The binder, an antibody Fv, covers a mostly helical surface of a putative archaeal flagellar protein D/E from Halolamina pelagica. The surface is largely acidic, with a basic arginine and a small hydrophobic patch nearby.

Target, possibly one domain of the protein: MLLETIPDGYAGEVLVMEWLATLMERSGPAGAFRAVDYYENVGWISPTVEQRLVDVIGGPALDVFVDPTQPREPTAEEHAVSHEYLRVMARMNEI

Starting Fv: VH: EVQLQQSGAELVKPGASVKLSCTASGFSIIDYVMHWVKQRPEQGLEWIGRINPDVGNARYDPKFQGKATITADTSSNSAYLQVSSLTSEDTAVYYCAREDPDLYAMDYWGQGTSVTVSS VL: DIQMTQTTSSLSASLGDRVTISCRASQDIYGFSNWYQQKPDGTVKLLIYYASNLASGVPSRFSGSGSGTDYSLTISNLEQEDVATYFCQQSLISARTFGGGTKLEIK

HC and LC mark the binder's heavy and light chains, and residues without a prefix are the target's. Numbering is sequential along each chain and follows no antibody scheme. All structures and effects on binding are a prediction model's presumably reasonable guesses, and none has been measured.

At the start, HC CDR-H2 lies along E40, N41 and V42, and CDR-H3 faces R34. LC CDR-L1 and CDR-L3 cover F33 and V54 and reach D37 and E50. Each mutant is made from, and compared with, the baseline, meaning the best design so far.

## HC R50→T

Consider HC R50→T in CDR-H2, where the arginine forms a salt bridge with E40 and rests against N41. Relative to the baseline, predicted affinity is lowered. The model cannot place the mutant reliably, probably because threonine has neither the reach nor the charge to pair with E40.

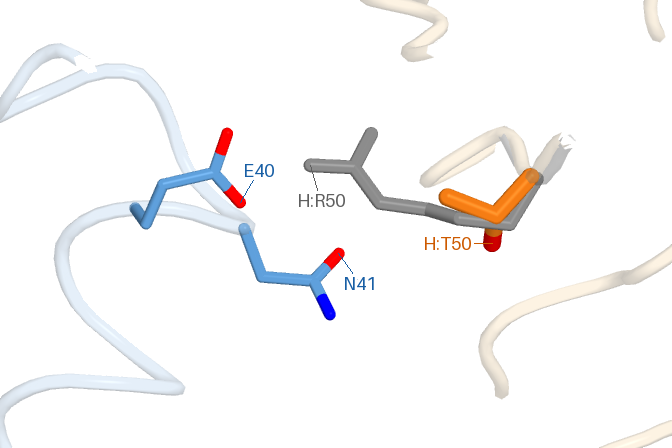
HC R50→T laid onto the baseline pose near E40 and N41, with the old side chain gray, the new one orange and target residues blue. Each close-up shows one of several predicted models, with close polar atoms joined by dashes; a bond that most other predictions lack is treated as absent in the text.

## LC I93→R

LC I93, in CDR-L3, leans against E50. In the LC I93→R mutant, the binder's predicted hold on the target is weaker, and no dependable pose emerges. Arginine looks like a natural partner for glutamate, but the site may suit a compact side chain better.

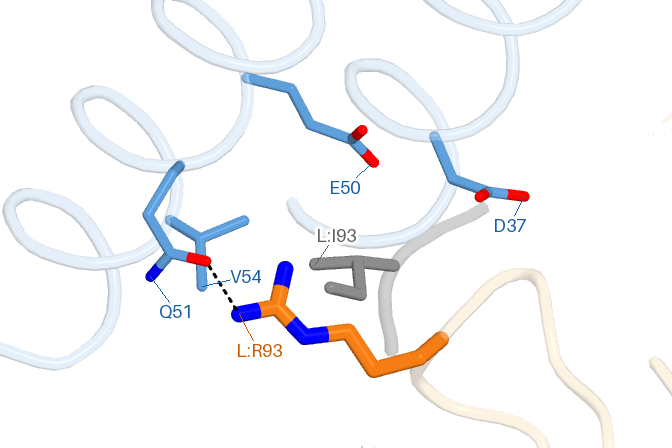
LC I93→R with D37, E50, Q51 and V54.

## HC D102→L and LC I93→V

HC D102, in CDR-H3, sits near the like charge of E73, and LC I93 contacts E50. Predicted binding with HC D102→L and LC I93→V holds about level. The leucine only grazes R34 and E73, the valine keeps the E50 contact, and HC R59 loses its salt bridge with E50. Any relief from removing the repulsion may be small, or offset by that loss.

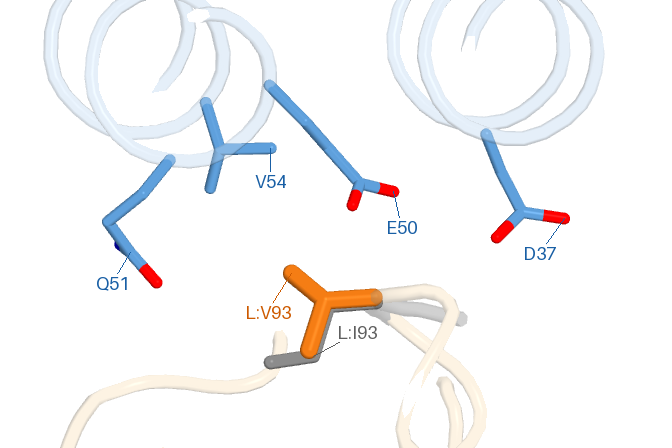
LC I93→V with D37, E50, Q51 and V54.

## HC R50→S and LC Y50→F

Consider HC R50→S, at the arginine paired with E40, together with LC Y50→F, at a CDR-L2 tyrosine that skims A30 and R34. Predicted affinity falls sharply, and the pose is uncertain. Given the threonine result, losing the salt bridge is the likelier cause, though the LC swap may contribute.

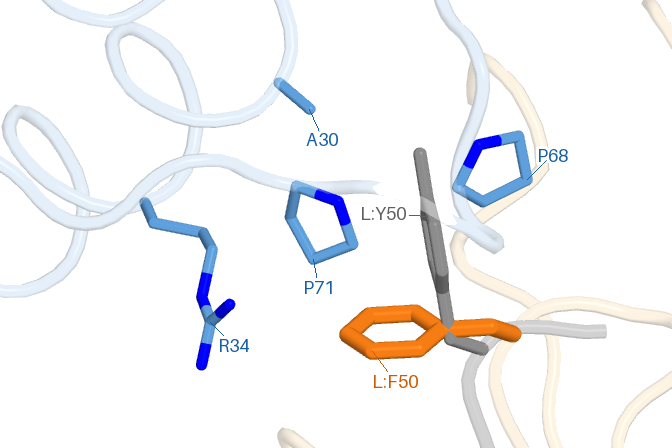
LC Y50→F with A30, R34, P68 and P71.

## LC L92→D and LC I93→L

In CDR-L3, LC L92 nestles against F33 and V54, and LC I93 meets E50. In the mutant with LC L92→D and LC I93→L, the modelled hold is much weaker, with no trustworthy pose. Aspartate would put a negative charge against hydrophobic side chains on an already acidic surface. That is a plausible cause, but the two swaps are not separated.

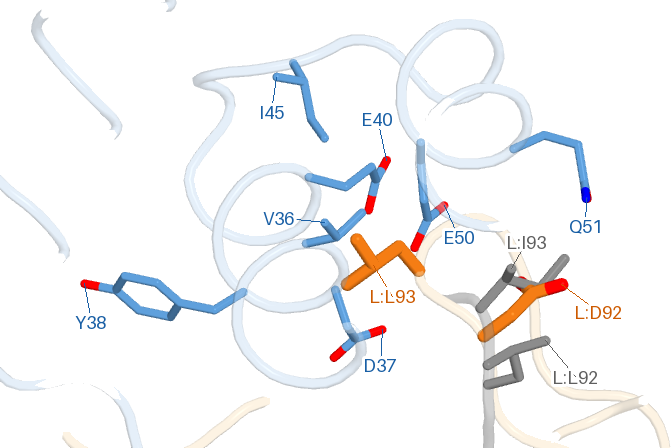
LC L92→D and LC I93→L laid onto the baseline pose, with target residues including D37, E40, E50 and Q51.

## LC Q27→R

LC Q27, in CDR-L1, makes only glancing contact with Q51. Predicted binding with LC Q27→R improves, and this mutant becomes the baseline. The arginine forms a salt bridge with D55. Its length and positive charge apparently recruit an acid at the edge of the site that glutamine leaves unused.

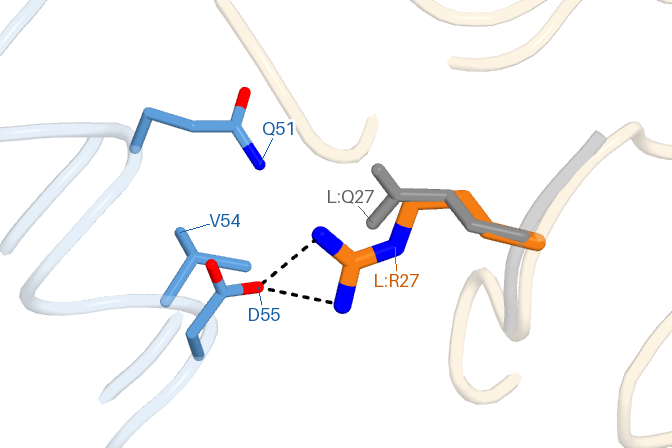
LC Q27→R with Q51, V54 and D55.

## LC R27→L

Consider LC R27→L, at the arginine now paired with D55. Predicted affinity is lowered. Leucine finds no lasting contact with the target, and the pose shifts: HC R50 gains a salt bridge with D37, HC Y104 leaves D37, and LC Y30 trades G58 for P29. The new contacts seem not to make up for the lost pairing with D55.

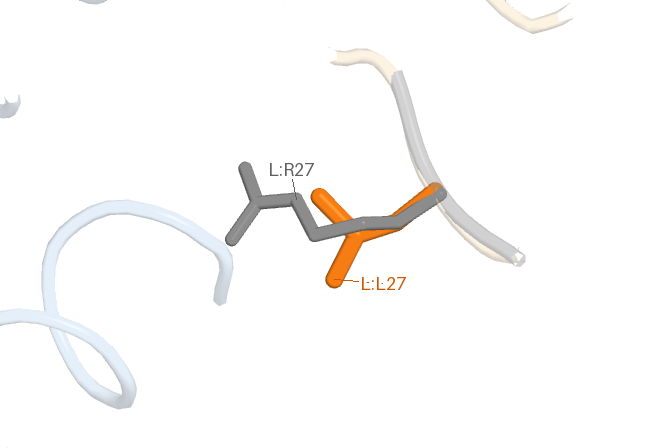
LC R27→L with the earlier binder laid onto the new pose, and no target residue close enough to draw.

## HC V55→T and HC Y104→N

HC V55, in CDR-H2, touches V42. HC Y104, in CDR-H3, lies against R34 and D37 and hydrogen-bonds to the R34 backbone. In the mutant with HC V55→T and HC Y104→N, the predicted hold is much stronger, and both swaps enter the baseline.

Threonine keeps the V42 contact, and asparagine hydrogen-bonds to R34. Hydrogen bonds also appear between the HC P101 backbone and R34, and between HC N57 and the E40 backbone. A smaller polar residue may let CDR-H3 settle around R34, although neither swap is tested alone.

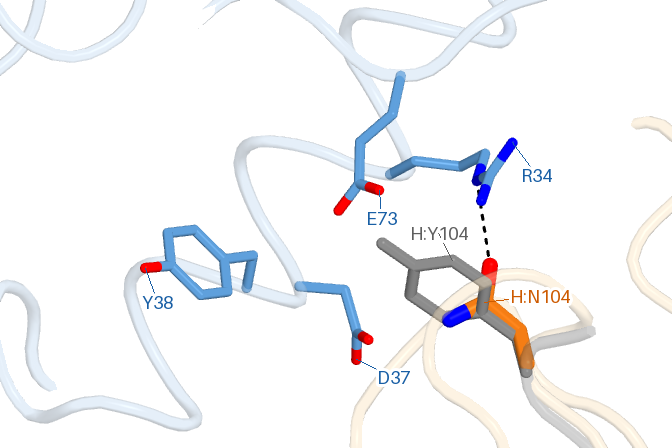
HC Y104→N with R34, D37, Y38 and E73.

## HC N104→G

HC N104 hydrogen-bonds to R34. Predicted binding with HC N104→G worsens. Glycine hardly reaches R34, the HC D102 backbone loses its bond to that residue, and LC R96 ends up near its like charge. New hydrogen bonds from HC D102 to the E73 backbone and from LC N53 to Q70 do not appear to compensate. The asparagine's polar group seems to matter, beyond its small size.

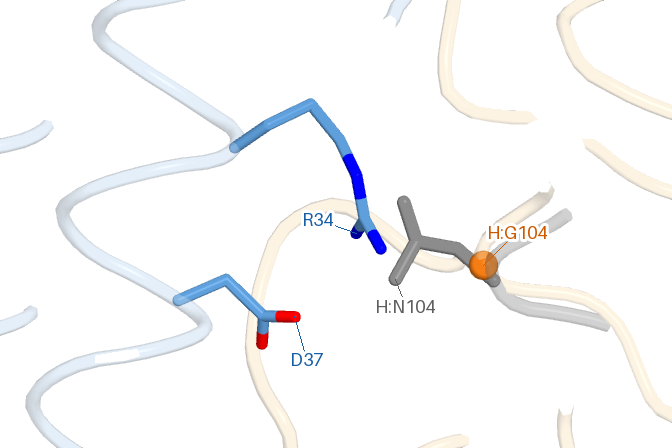
HC N104→G with R34 and D37.

## HC V33→Q and LC R27→I

Consider HC V33→Q, at a CDR-H1 valine that just brushes N41, along with LC R27→I, at the partner of D55. Predicted affinity drops. Glutamine makes fuller contact with N41, but isoleucine has no stable target contact, and HC R59 loses its salt bridge with E40. Despite new hydrogen bonds to the N41 and G58 backbones, the lost charge pairs probably dominate, leaving the glutamine's own effect unclear.

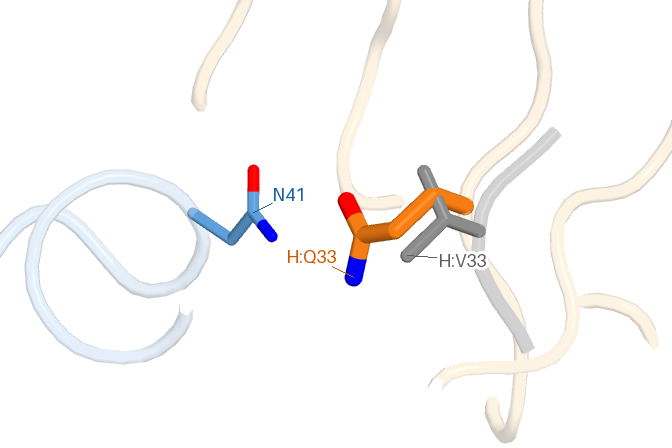
HC V33→Q with N41.

## LC F32→V

LC F32, in CDR-L1, spreads across A30, F33 and R34. In the LC F32→V mutant, the computed hold is weaker. Valine reaches only F33, and HC P101 and HC N104 lose their hydrogen bonds to R34, though LC Y30 gains one to D55. The ring may both cover the patch and position R34 for CDR-H3.

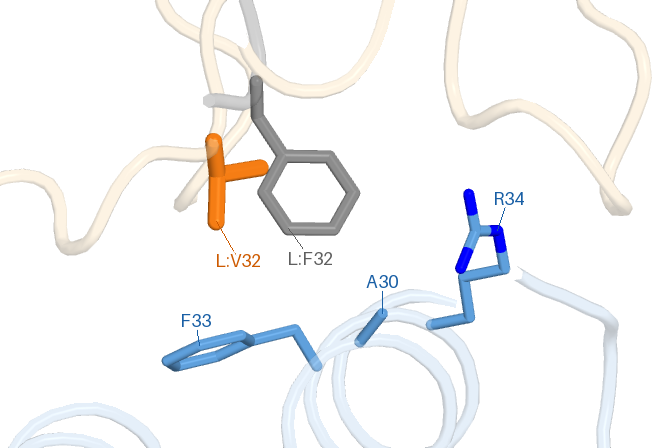
LC F32→V with A30, F33 and R34.

## HC N104→L and LC L92→V

HC N104 bonds to R34, while LC L92 spans F33 and V54. Predicted binding with HC N104→L and LC L92→V worsens greatly. Leucine touches R34 but its side chain cannot hydrogen-bond, valine retains only V54, and LC F32 comes away from R34. The lost polar bond and the thinner cover over F33 could each contribute.

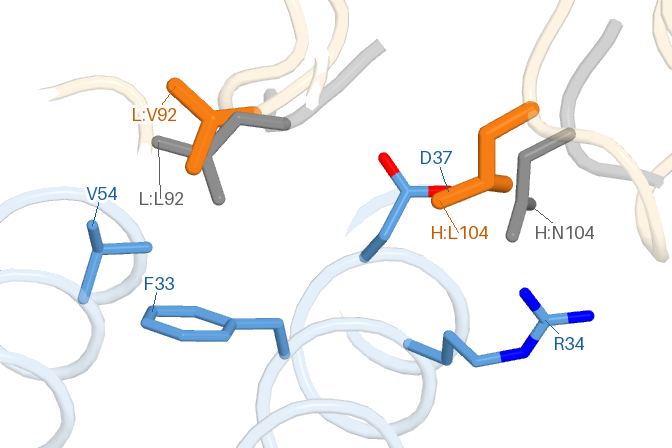
HC N104→L and LC L92→V with F33, R34, D37 and V54.

## HC R59→Q and LC Y30→N

Consider HC R59→Q in CDR-H2 with LC Y30→N in CDR-L1. The arginine lies along E40 and P47 and forms a salt bridge with E40, and the tyrosine covers F33 and G58. Predicted affinity is lowered. Glutamine keeps both neighbors without the salt bridge, and asparagine keeps only F33. Lost charge, lost aromatic surface or both may be responsible.

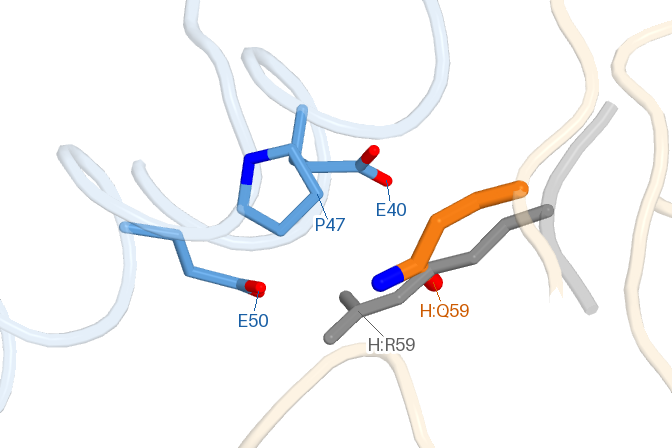
HC R59→Q with E40, P47 and E50.

## LC R27→S and LC Y30→R

LC R27 pairs with D55, and LC Y30 rests on F33 and G58. In the mutant with LC R27→S and LC Y30→R, the predicted hold is far weaker, and the model settles on no clear pose. CDR-L1 keeps its net charge, but moving the arginine presumably gives up D55 while placing a charge over a nonpolar spot.

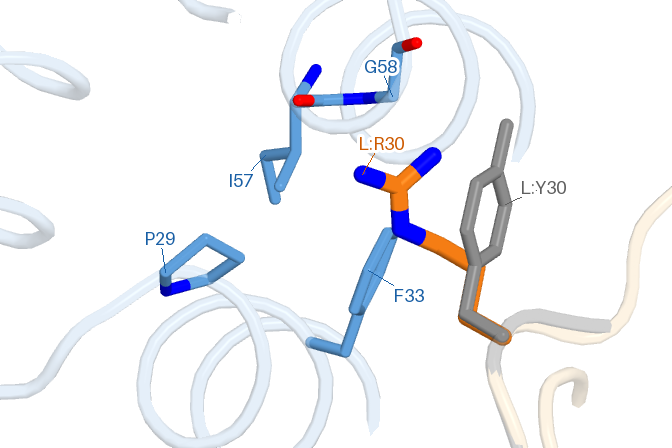
LC Y30→R laid onto the baseline pose, with P29, F33, I57 and G58.

## HC V33→Y and LC Y30→L

HC V33 lightly contacts N41, and LC Y30 lies over F33 and G58. Predicted binding with HC V33→Y and LC Y30→L worsens markedly, and the placement is unreliable. Tyrosine may crowd N41, or leucine may be a poor substitute for a flat ring. The pair cannot distinguish these explanations.

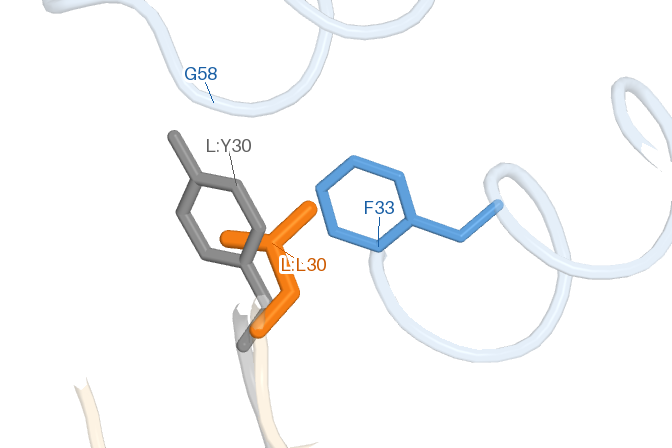
LC Y30→L laid onto the baseline pose, with F33 and G58.

## LC F32→V and LC L92→R

Consider LC F32→V with LC L92→R. Both old residues meet F33, with the phenylalanine also touching A30 and R34, and the leucine V54. Predicted affinity falls steeply, and no credible pose remains. The valine alone costs less, so the arginine likely adds to the loss by bringing a charge onto the hydrophobic patch.

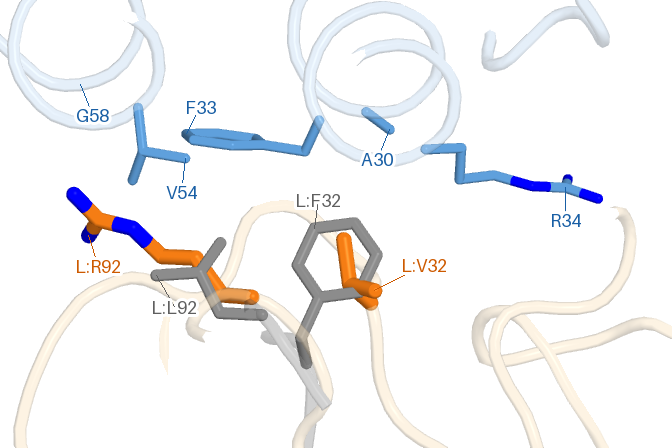
LC F32→V and LC L92→R with A30, F33, R34, V54 and G58.

## HC R59→Y

HC R59 runs alongside E40 and P47, pairing its charge with E40. In the HC R59→Y mutant, the modelled hold is much weaker. Tyrosine keeps only the P47 contact. This single swap suggests that the position needs to engage E40, which the rigid, neutral ring fails to do.

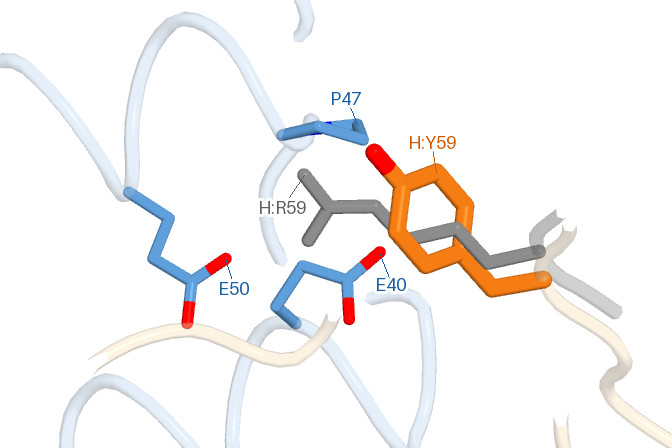
HC R59→Y with E40, P47 and E50.

## HC V33→T and LC S94→G

HC V33 sits at the fringe of N41, and LC S94, in CDR-L3, hydrogen-bonds to E50 through its backbone. Predicted binding with HC V33→T and LC S94→G improves, and both swaps are kept. Threonine hydrogen-bonds to N41, and glycine preserves the backbone bond to E50. HC T55 gains a bond to the V42 backbone, while HC R50 no longer rests against N41. Adding a hydroxyl with little change in size is a plausible benefit, but the glycine may share the credit.

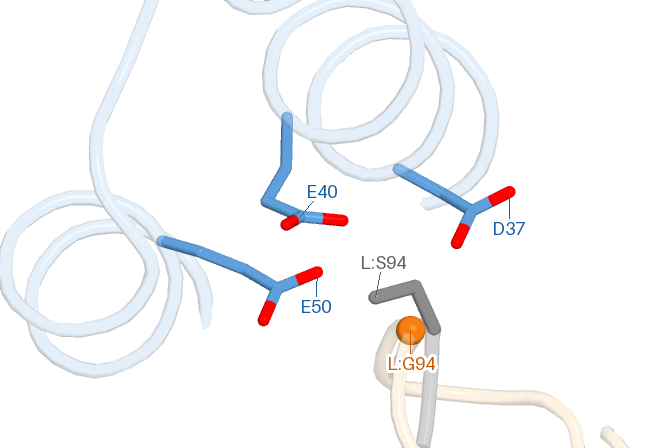
LC S94→G with D37, E40 and E50.

## What the target asks of a binder

The best design overall carries HC V33→T, HC V55→T, HC Y104→N, LC Q27→R and LC S94→G. Its predicted binding is far better than that of the start, and its interface is modelled with confidence.

Best design: VH: EVQLQQSGAELVKPGASVKLSCTASGFSIIDYTMHWVKQRPEQGLEWIGRINPDTGNARYDPKFQGKATITADTSSNSAYLQVSSLTSEDTAVYYCAREDPDLNAMDYWGQGTSVTVSS VL: DIQMTQTTSSLSASLGDRVTISCRASRDIYGFSNWYQQKPDGTVKLLIYYASNLASGVPSRFSGSGSGTDYSLTISNLEQEDVATYFCQQSLIGARTFGGGTKLEIK

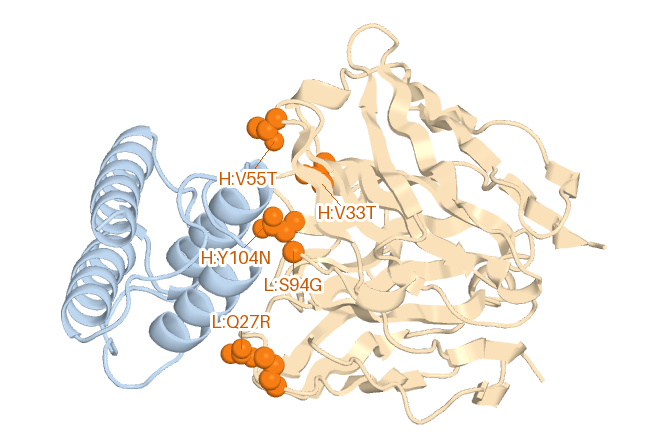
The whole complex, with the target pale blue, the binder pale orange and side chains that differ from the start as orange spheres.

The predictions favor arginines placed to meet the target's acids: HC R50 at E40, HC R59 at E40 and E50, and LC R27 at D55. LC R96 also pairs with D37, though it is never swapped.

Over F33, they favor keeping the aromatic LC Y30 and LC F32 and the aliphatic LC L92, although only LC F32 is tested alone. Next to E50, they favor a compact branched residue at LC 93, while the contact from LC 94 needs only backbone.

Around R34, N41 and V42, they favor small polar side chains. HC N104 bonds to R34 and D37, HC T33 to N41, and HC T55 to the V42 backbone, supported by HC N52, HC N57 and the CDR-H3 backbone. These three substitutions all arrive in paired swaps, so their individual shares are uncertain.

The predictions argue against removing the paired arginines, shrinking or charging the residues over F33, and leaving HC 104 without a small hydrogen-bonding side chain. They also disfavor arginine at LC 93: even on this acidic surface, positive charge appears useful only where it fits and can reach a partner.